A helical minibinder against a DUF6292 family protein

A phenylalanine in a loop of the target is the landmark of this site, with five side chains of the starting binder gathered around it. The target is a DUF6292 family protein from Pseudonocardiaceae, possibly one domain of it, and the binder is a 74-residue miniprotein that meets it mainly with two helices. Every structure and binding effect here is a model's estimate, plausible but unmeasured.

Target sequence: MRPDSSHAEARALRVYVEAVAAAVGVESTAAWQEYGPPSSAYVALADLMPDDRLLMLQWNNEDGWALAVEPAGVEPPVILAAWPERVFLTPADLAAEVRRALTPRVTVAVPVSAGEKPRAG

Starting binder: NRKPMTEEEFKASFDWMEEILLEELEEEAEEAGEEVSEEEIEEFIEEVMEAFFKLTKKQFKKYNKEAAKELAKQ

Structure prediction before any mutation:
């Protein structure tokens, strides 16, 4: 019950990150945050890539949010979108940016998997 | 396009956090079997929101600096 600046900051960060999770349609258990220095956050998304790799949001207090494909191994994550100048996007705005980034523009992102000549599509 | 924003505009964009904090406080008080006065609720919310804006202050300034640069370019 005693107010402590670091506890209030950690609570504020958690509330913000959990609201981001809710805005993108996932449970709070899919979100993780660490109050630091540095402070960081991670949100596992419900959407999947066609190859079943998970999508995720990453945040830290230096770089802001980025939408990425979770790597399958030791590879770096594939960044689909980033918003470095808007570190504290509102959850609603971030959800809108995520939806915009995930709207396919003709699924050009998987031309290599089409090497087995699917029907015209 | 990005445009500079006042501190009041920035703070207003996070008013929704106060509703979440109110709900959490009421739930925590209920679980603890405690009654919490309206004044205690307001003080708690104010404290957490102050902490949030302290956390965001550097980035808020950075945003306005970049927005001002964009405006000056055209």
């Amino acid at each position: 019950m005693r107010p402590d600046s670091s506890h209030a900051e950690a609570r504020a960060l958690r509330v913000y990150v959990e609201a981001v999770a809710a805005a993108v349609g996932v449970e709070s258990t899919a979100a993780w945050q660490e109050y630091g220095p540095p402070s960081s956050a991670y949100v596992a998304l419900a959407d999947l890539m066609p190859d079943d790799r998970l999508l995720m949001l990453q945040w830290n207090n230096e770089d802001g949010w980025a939408l990425a494909v979770e790597p399958a191994g030791v590879e770096p994550p594939v960044i689909l979108a980033a918003w470095p100048e808007r570190v504290f996007l509102t959850p609603a705005d971030l959800a809108a940016e995520v939806r915009r980034a995930l709207t396919p523009r003709v699924t050009v992102a998987v031309p290599v998997s089409a090497g087995e000549k699917p029907r015209a599509g | 396009n990005r445009k500079p924003m006042t501190e009041e505009e920035f703070k207003a964009s996070f008013d929704w956090m106060e509703e979440i904090l109110l709900e959490e406080l009421e739930e925590e008080a209920e679980e603890a079997g405690e009654e919490v006065s309206e004044e205690e609720i307001e003080e708690f919310i104010e404290e957490v929101m102050e902490a949030f804006f302290k956390l965001t202050k550097k980035q808020f300034k950075k945003y306005n600096k970049e927005a001002a640069k964009e405006l000056a370019k055209q």

That phenylalanine is the target's F88. Nearby, a target helix offers a largely nonpolar face of A12, L13, V15, Y16 and A19, edged by the positive R11 and R14. Each design is built on and compared with the baseline, the best binder so far, and every swap is in the binder.

Design 1. E24R+L55Y. E24, in the first helix, forms salt bridges with the target's R11 and R14, while L55, in the second, rests on its L13 and F88. Predicted binding is far weaker, and the model finds no reliable placement for the binder. An arginine facing two arginines probably turns attraction into repulsion, though the bulkier tyrosine may contribute too.

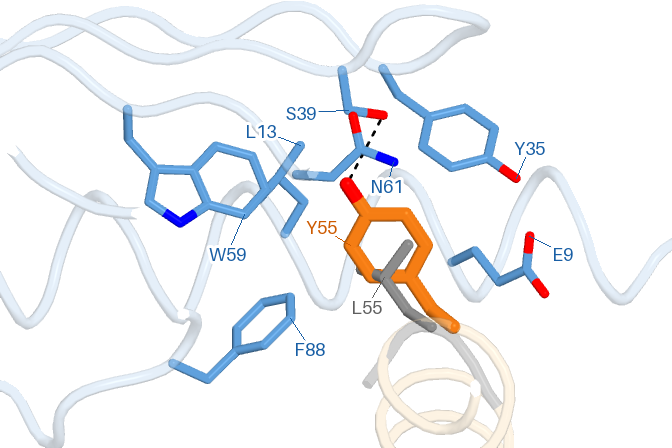
L55Y near target L13, Y35, W59 and F88, with the old side chain gray, the new one orange and target residues blue. Throughout, dashed lines are the polar contacts of just the one model drawn; the description keeps to bonds found in a majority of the models.

Design 2. M17I. This first-helix methionine lies across the target's A12 and V15. Predicted affinity is much lower. Isoleucine keeps V15 but loses A12, suggesting that a shorter side chain, branched near the backbone, cannot span the patch as flexible methionine does.

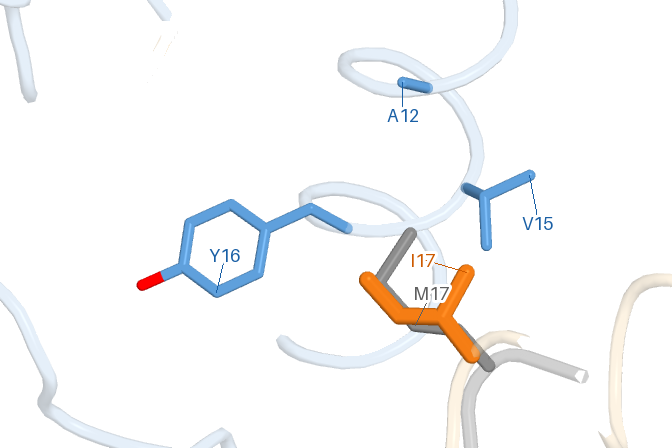
M17I beside target A12, V15 and Y16.

Design 3. E24Y. The glutamate pairs with the target's R11 and R14, although it also sits near the target's like-charged E18. The design is a far poorer predicted binder. Tyrosine leans on the target's R11 and V15, and binder W16 trades target A19 for the F88 loop. The new packing apparently cannot replace two salt bridges.

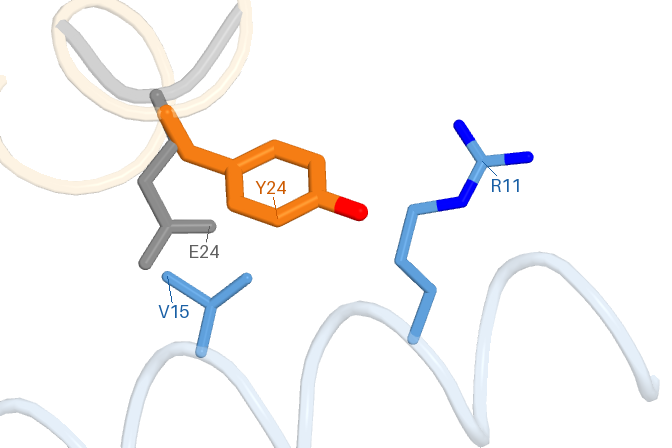
E24Y with target R11 and V15, the old binder superposed on the new pose.

Design 4. E24L+F52V. E24 supplies the same two salt bridges, and F52, in the second helix, touches the target's A12, Y16 and F88. The pair is predicted to be severely damaging, leaving no trustworthy pose. Losing the charge at 24 could be enough, as design 3 suggests, so valine's own effect is unknown.

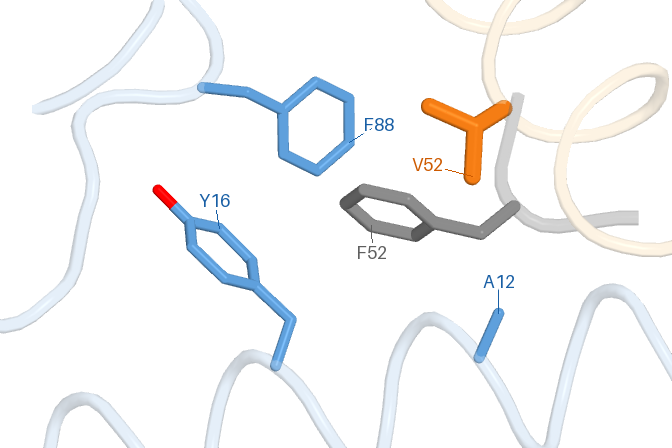
F52V among target A12, Y16 and F88.

Design 5. V48F. This second-helix valine sits against the target's A12. Predicted affinity falls sharply. The ring reaches the target's R11, A12 and V15, but binder M17 loses target A12 and binder F14 loses target Y16. A large side chain here seems to crowd its neighbours off the target helix.

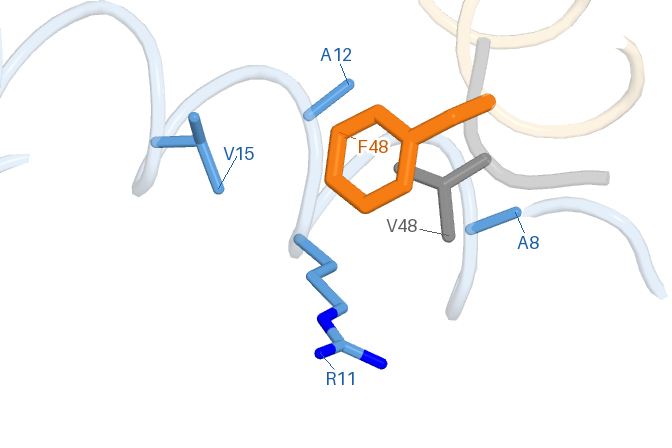
V48F with target A8, R11, A12 and V15.

Design 6. F14Y+A51R. F14, in the first helix, contacts the target's Y16 and F88, and A51, in the second, fits against its A8 and E9. Predicted binding is weaker. The binder shifts, and although R51 forms a salt bridge with target E9, Y14 has no lasting contact and binder M17 leaves target A12 and V15. Either the added hydroxyl or the long arginine could be displacing the helices.

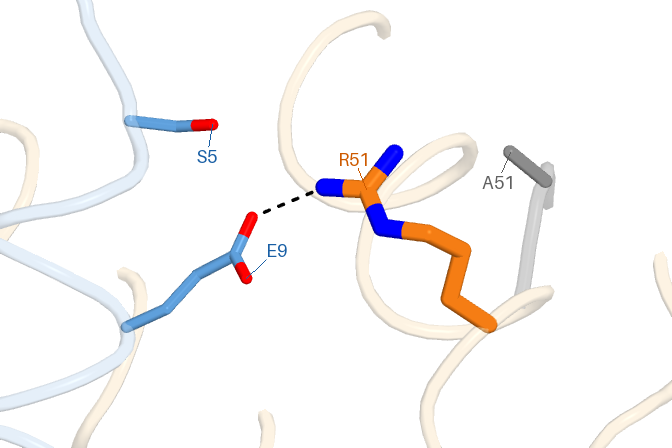
A51R near target S5 and E9, the old binder superposed on the new pose.

Design 7. S13T+T56H. S13, in the first helix, only grazes the target's T90, while T56, in the second, lies on its F88. Predicted affinity is higher, and this becomes the baseline. T13 now meets target F88, and H56 sits lightly by target Y16, W59 and V87. Binder M5 also gains F88 as binder F52 and L55 release it, and binder F10 and F14 pick up target V87 and L89. The loop may be better held by the binder's N-terminal part, but neither swap can be credited alone.

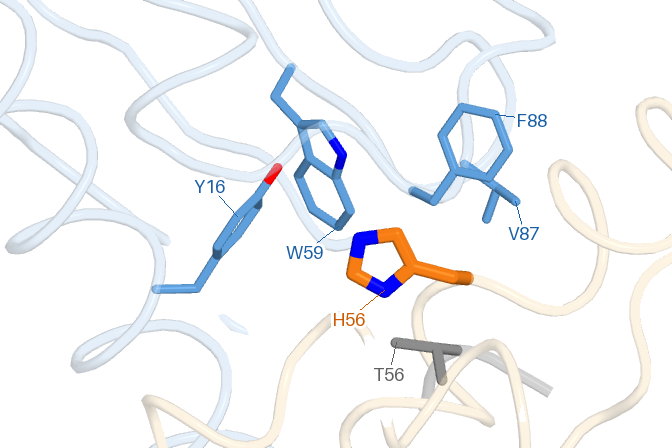
T56H among target Y16, W59, V87 and F88.

Design 8. F14M. In the new baseline, F14 touches the target's Y16, F88, L89 and T90. The swap is predicted to be very damaging, and the binder has no dependable pose. Methionine is also hydrophobic, so the broad, rigid ring is probably what is needed between the target's helix and loop.

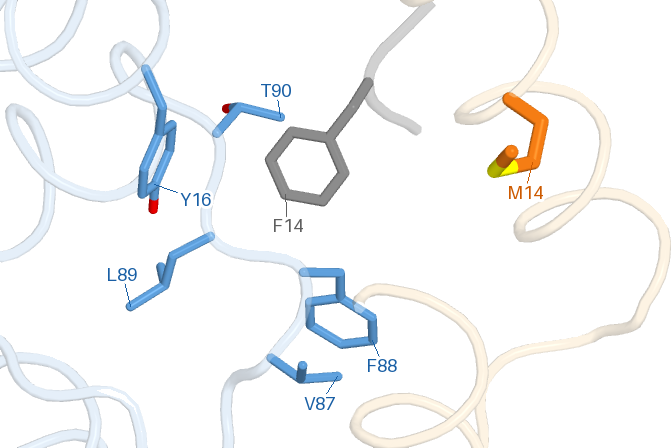
F14M with target Y16 and V87 to T90, the variant superposed on the earlier design's pose.

Design 9. R2A+E34A. Both are binder loop residues: R2 forms a salt bridge with the target's E85, and E34 has no regular partner on the target. Predicted binding is essentially unchanged, and the baseline stays. Neither alanine holds a contact. The lost salt bridge seems dispensable, perhaps because it ties a mobile terminus exposed to water.

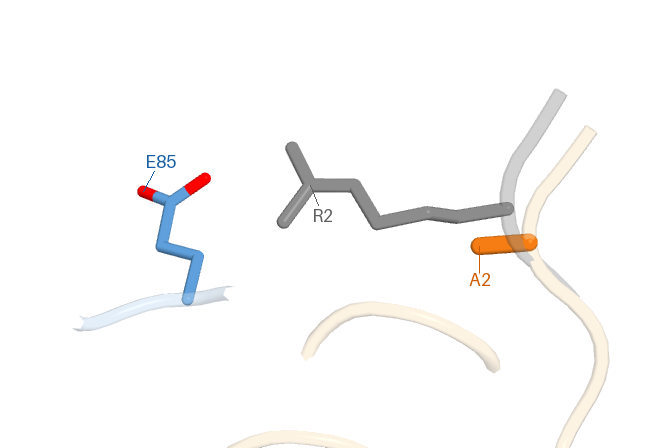
R2A beside target E85.

Design 10. F52Q+F60L. F52 now rests on the target's A12 and Y16, and F60, further along the second helix, just brushes its V87. Predicted binding is much weaker, with no convincing pose. Two aromatic rings go at once, which might disturb the interface or the binder's own packing, and their effects cannot be separated.

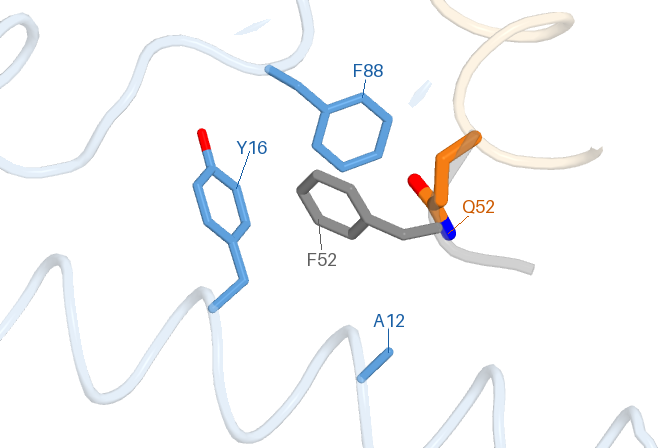
F52Q near target A12, Y16 and F88.

Design 11. F44N+K58F. Both lie in the second helix, where F44 covers the target's P3 and R11 and K58 forms a salt bridge with its E62. The result is a poorer predicted binder. N44 hydrogen bonds to target R11, but F58 finds no stable partner, and the pose shifts so that binder T13 and F14 leave target F88. One hydrogen bond probably does not make up for a lost ring and a lost charge pair.

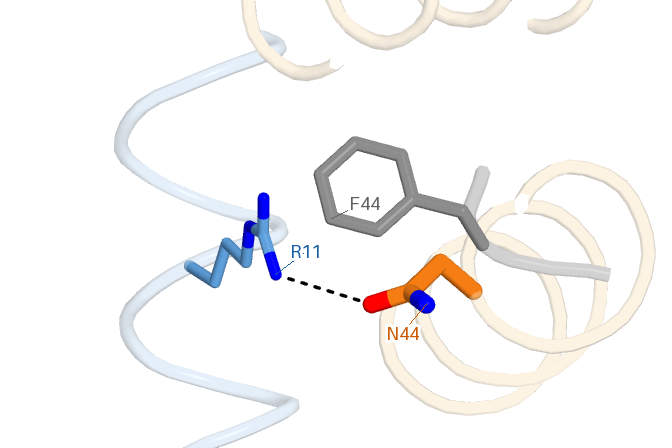
F44N with target R11, the old binder superposed on the new pose.

Design 12. A51H+E66R. A51 sits against the target's A8 and E9, and E66, late in the second helix, lies near its like-charged E85. Predicted affinity is far lower. Yet H51 keeps both contacts and hydrogen bonds to target E9, R66 forms a salt bridge with target E85, and only binder F14's contact with target L89 goes. The contacts do not explain the drop, though position 51 may have little room.

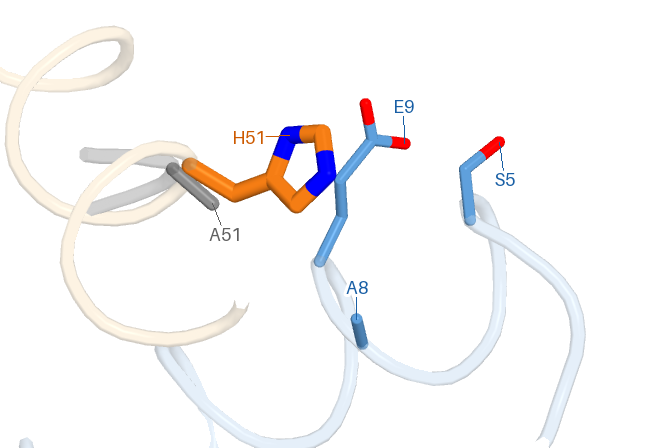
A51H with target S5, A8 and E9.

Design 13. F52L+F60Q. F52 contacts the target's A12 and Y16, and F60 lightly touches its V87. The design is far inferior by the score, and its placement is uncertain. As in design 10, both rings are removed, and keeping position 52 hydrophobic does not rescue the pair. Which swap matters more is unresolved.

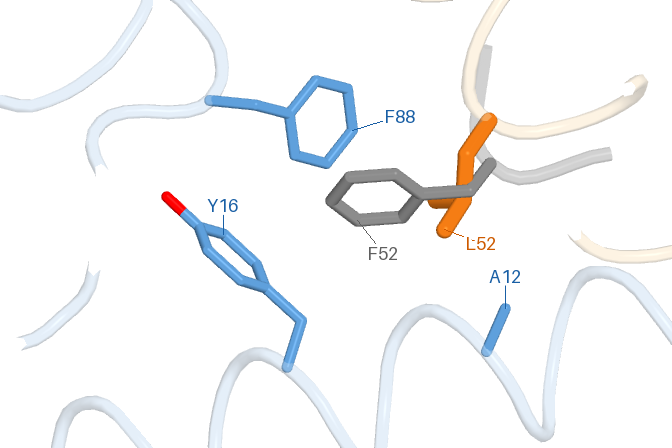
F52L near target A12, Y16 and F88.

Design 14. E28Q+L55H. E28, in the first helix, forms a salt bridge with the target's R11, while L55 now lies against its L13 and Y35. Predicted binding weakens greatly, and no reliable pose emerges. Glutamine removes a charge that suits the arginine, and histidine brings a polar ring to a hydrophobic contact, so either could be responsible.

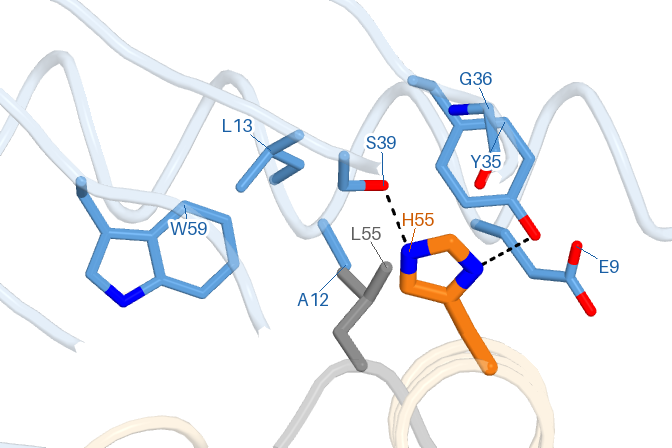
L55H with target residues including L13, Y35 and W59.

Design 15. E47F+L55V. E47, in the second helix, touches the target's A8 and forms a salt bridge with the target's own R2, while L55 contacts target L13 and Y35. This is a much poorer predicted binder. In a shifted pose, F47 keeps only target A8, V55 meets target E9 instead of its former partners, and binder T13 leaves target F88. Valine may be too short for the leucine's role, but the lost salt bridge could matter as well.

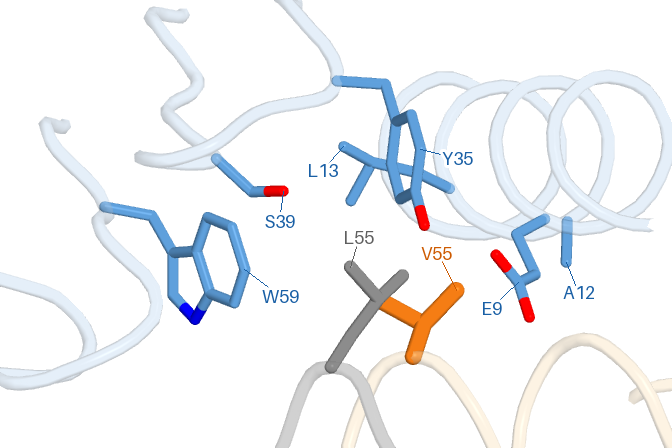
L55V with target residues including E9, L13 and Y35.

Design 16. H56V+F60Q. H56 lightly touches the target's Y16, W59 and V87, and F60 grazes the same V87. Predicted affinity is lower. Q60 has no persistent contact, while V56 settles on target F88, joined by binder F52 and L55 as binder M5 and T13 let go. This largely undoes the rearrangement of design 7, hinting that a small branched residue at 56 favors the earlier packing, although F60Q may share the cost.

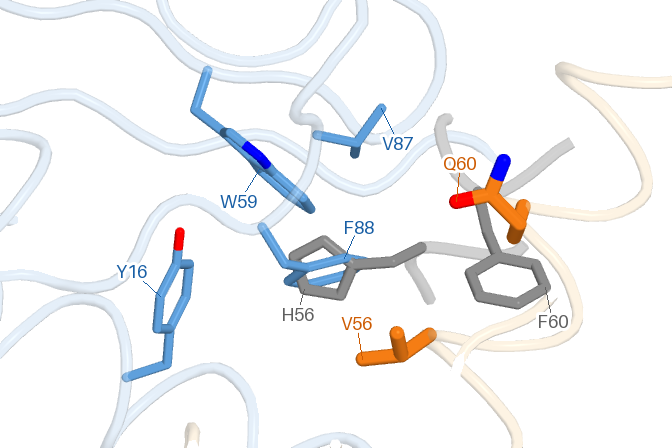
H56V+F60Q with target Y16, W59, V87 and F88.

Design 17. F44Y. The phenylalanine lies over the target's P3 and R11. The swap is predicted to be tolerated, with no real change, and is not carried forward. Tyrosine keeps both contacts and adds a hydrogen bond to R11. The shared ring probably does the work, with the hydroxyl gaining little over bonding to water.

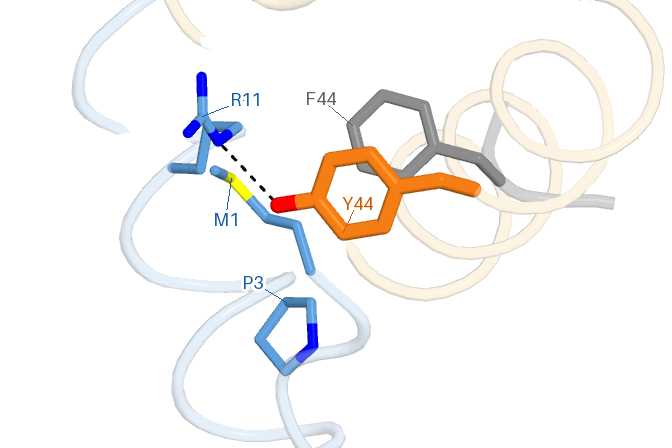
F44Y beside target M1, P3 and R11.

Design 18. F52N. F52 rests on the target's A12 and Y16. The swap is predicted to be advantageous, and the design becomes the baseline. N52 keeps only A12, while binder L55 gains target W59 and binder F14 loses target L89. These contacts do not explain the gain well, though a smaller side chain may let the second helix settle. The ring is evidently dispensable, so the losses in designs 4, 10 and 13 may stem from the accompanying swaps or the particular replacements.

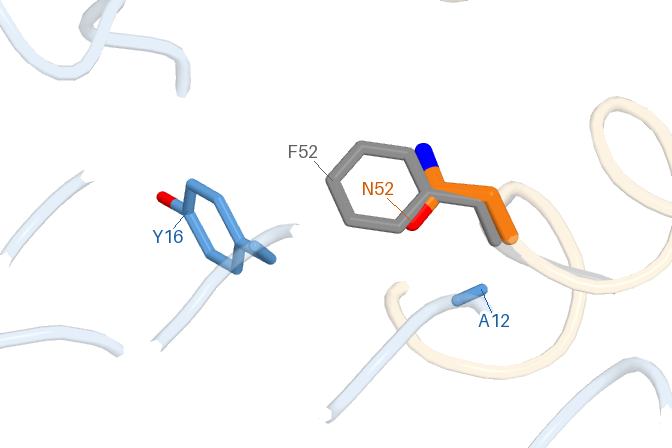
F52N beside target A12 and Y16.

Design 19. E50Q+A51G. In the second helix, E50 has no consistent target contact, and A51 fits against the target's A8 and E9. Predicted affinity is about the same, so the baseline stands. Q50 remains unengaged, G51 only skims target A8, E9 and A12, and binder K54 reaches target E9. Position 51 appears to accept a smaller residue, whereas both designs that enlarge it lose ground.

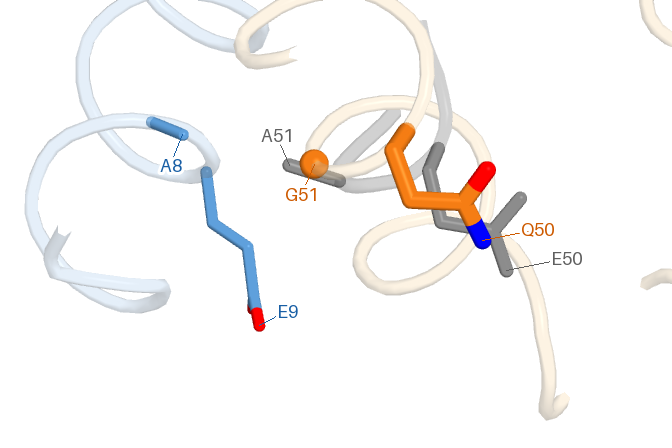
E50Q+A51G with target A8 and E9.

The best design overall is design 18, which carries S13T+T56H+F52N. Its predicted binding is far stronger than that of the starting binder, and its interface is modelled with confidence.

Final binder: NRKPMTEEEFKATFDWMEEILLEELEEEAEEAGEEVSEEEIEEFIEEVMEANFKLHKKQFKKYNKEAAKELAKQ

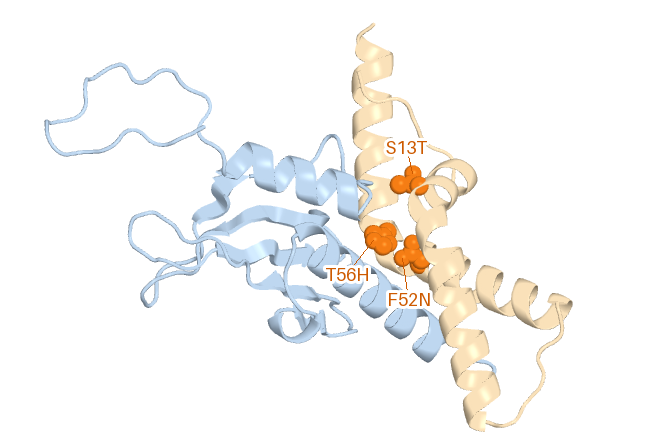
The whole final complex, with the target pale blue, the binder pale orange and side chains that differ from the start as orange spheres.

Against the target's main helix, the predictions favor well-fitted hydrophobic side chains: phenylalanine at binder position 14 on target Y16, methionine at 17 across target A12 and V15, and compact valine at 48. Single swaps at all three are predicted to be very costly. Binder W16 and I20 extend this patch but are untested. The target's R11 and R14 call for negative charge, most clearly at binder position 24 and probably at 28, while either phenylalanine or tyrosine serves at 44.

Around target F88, the favored arrangement uses binder M5, F10, T13, F60 and Y63, with H56 against target Y16 and W59 and a small asparagine at 52. Leucine at 55, phenylalanine at 60 and a small residue at 51 look worth keeping, although that evidence comes only from paired swaps. The predictions argue against bulk at 48, isoleucine at 17, losing the ring at 14 and losing the charge at 24. They also give little reason to chase salt bridges or hydrogen bonds at the rim, since no design that adds one there is a better predicted binder.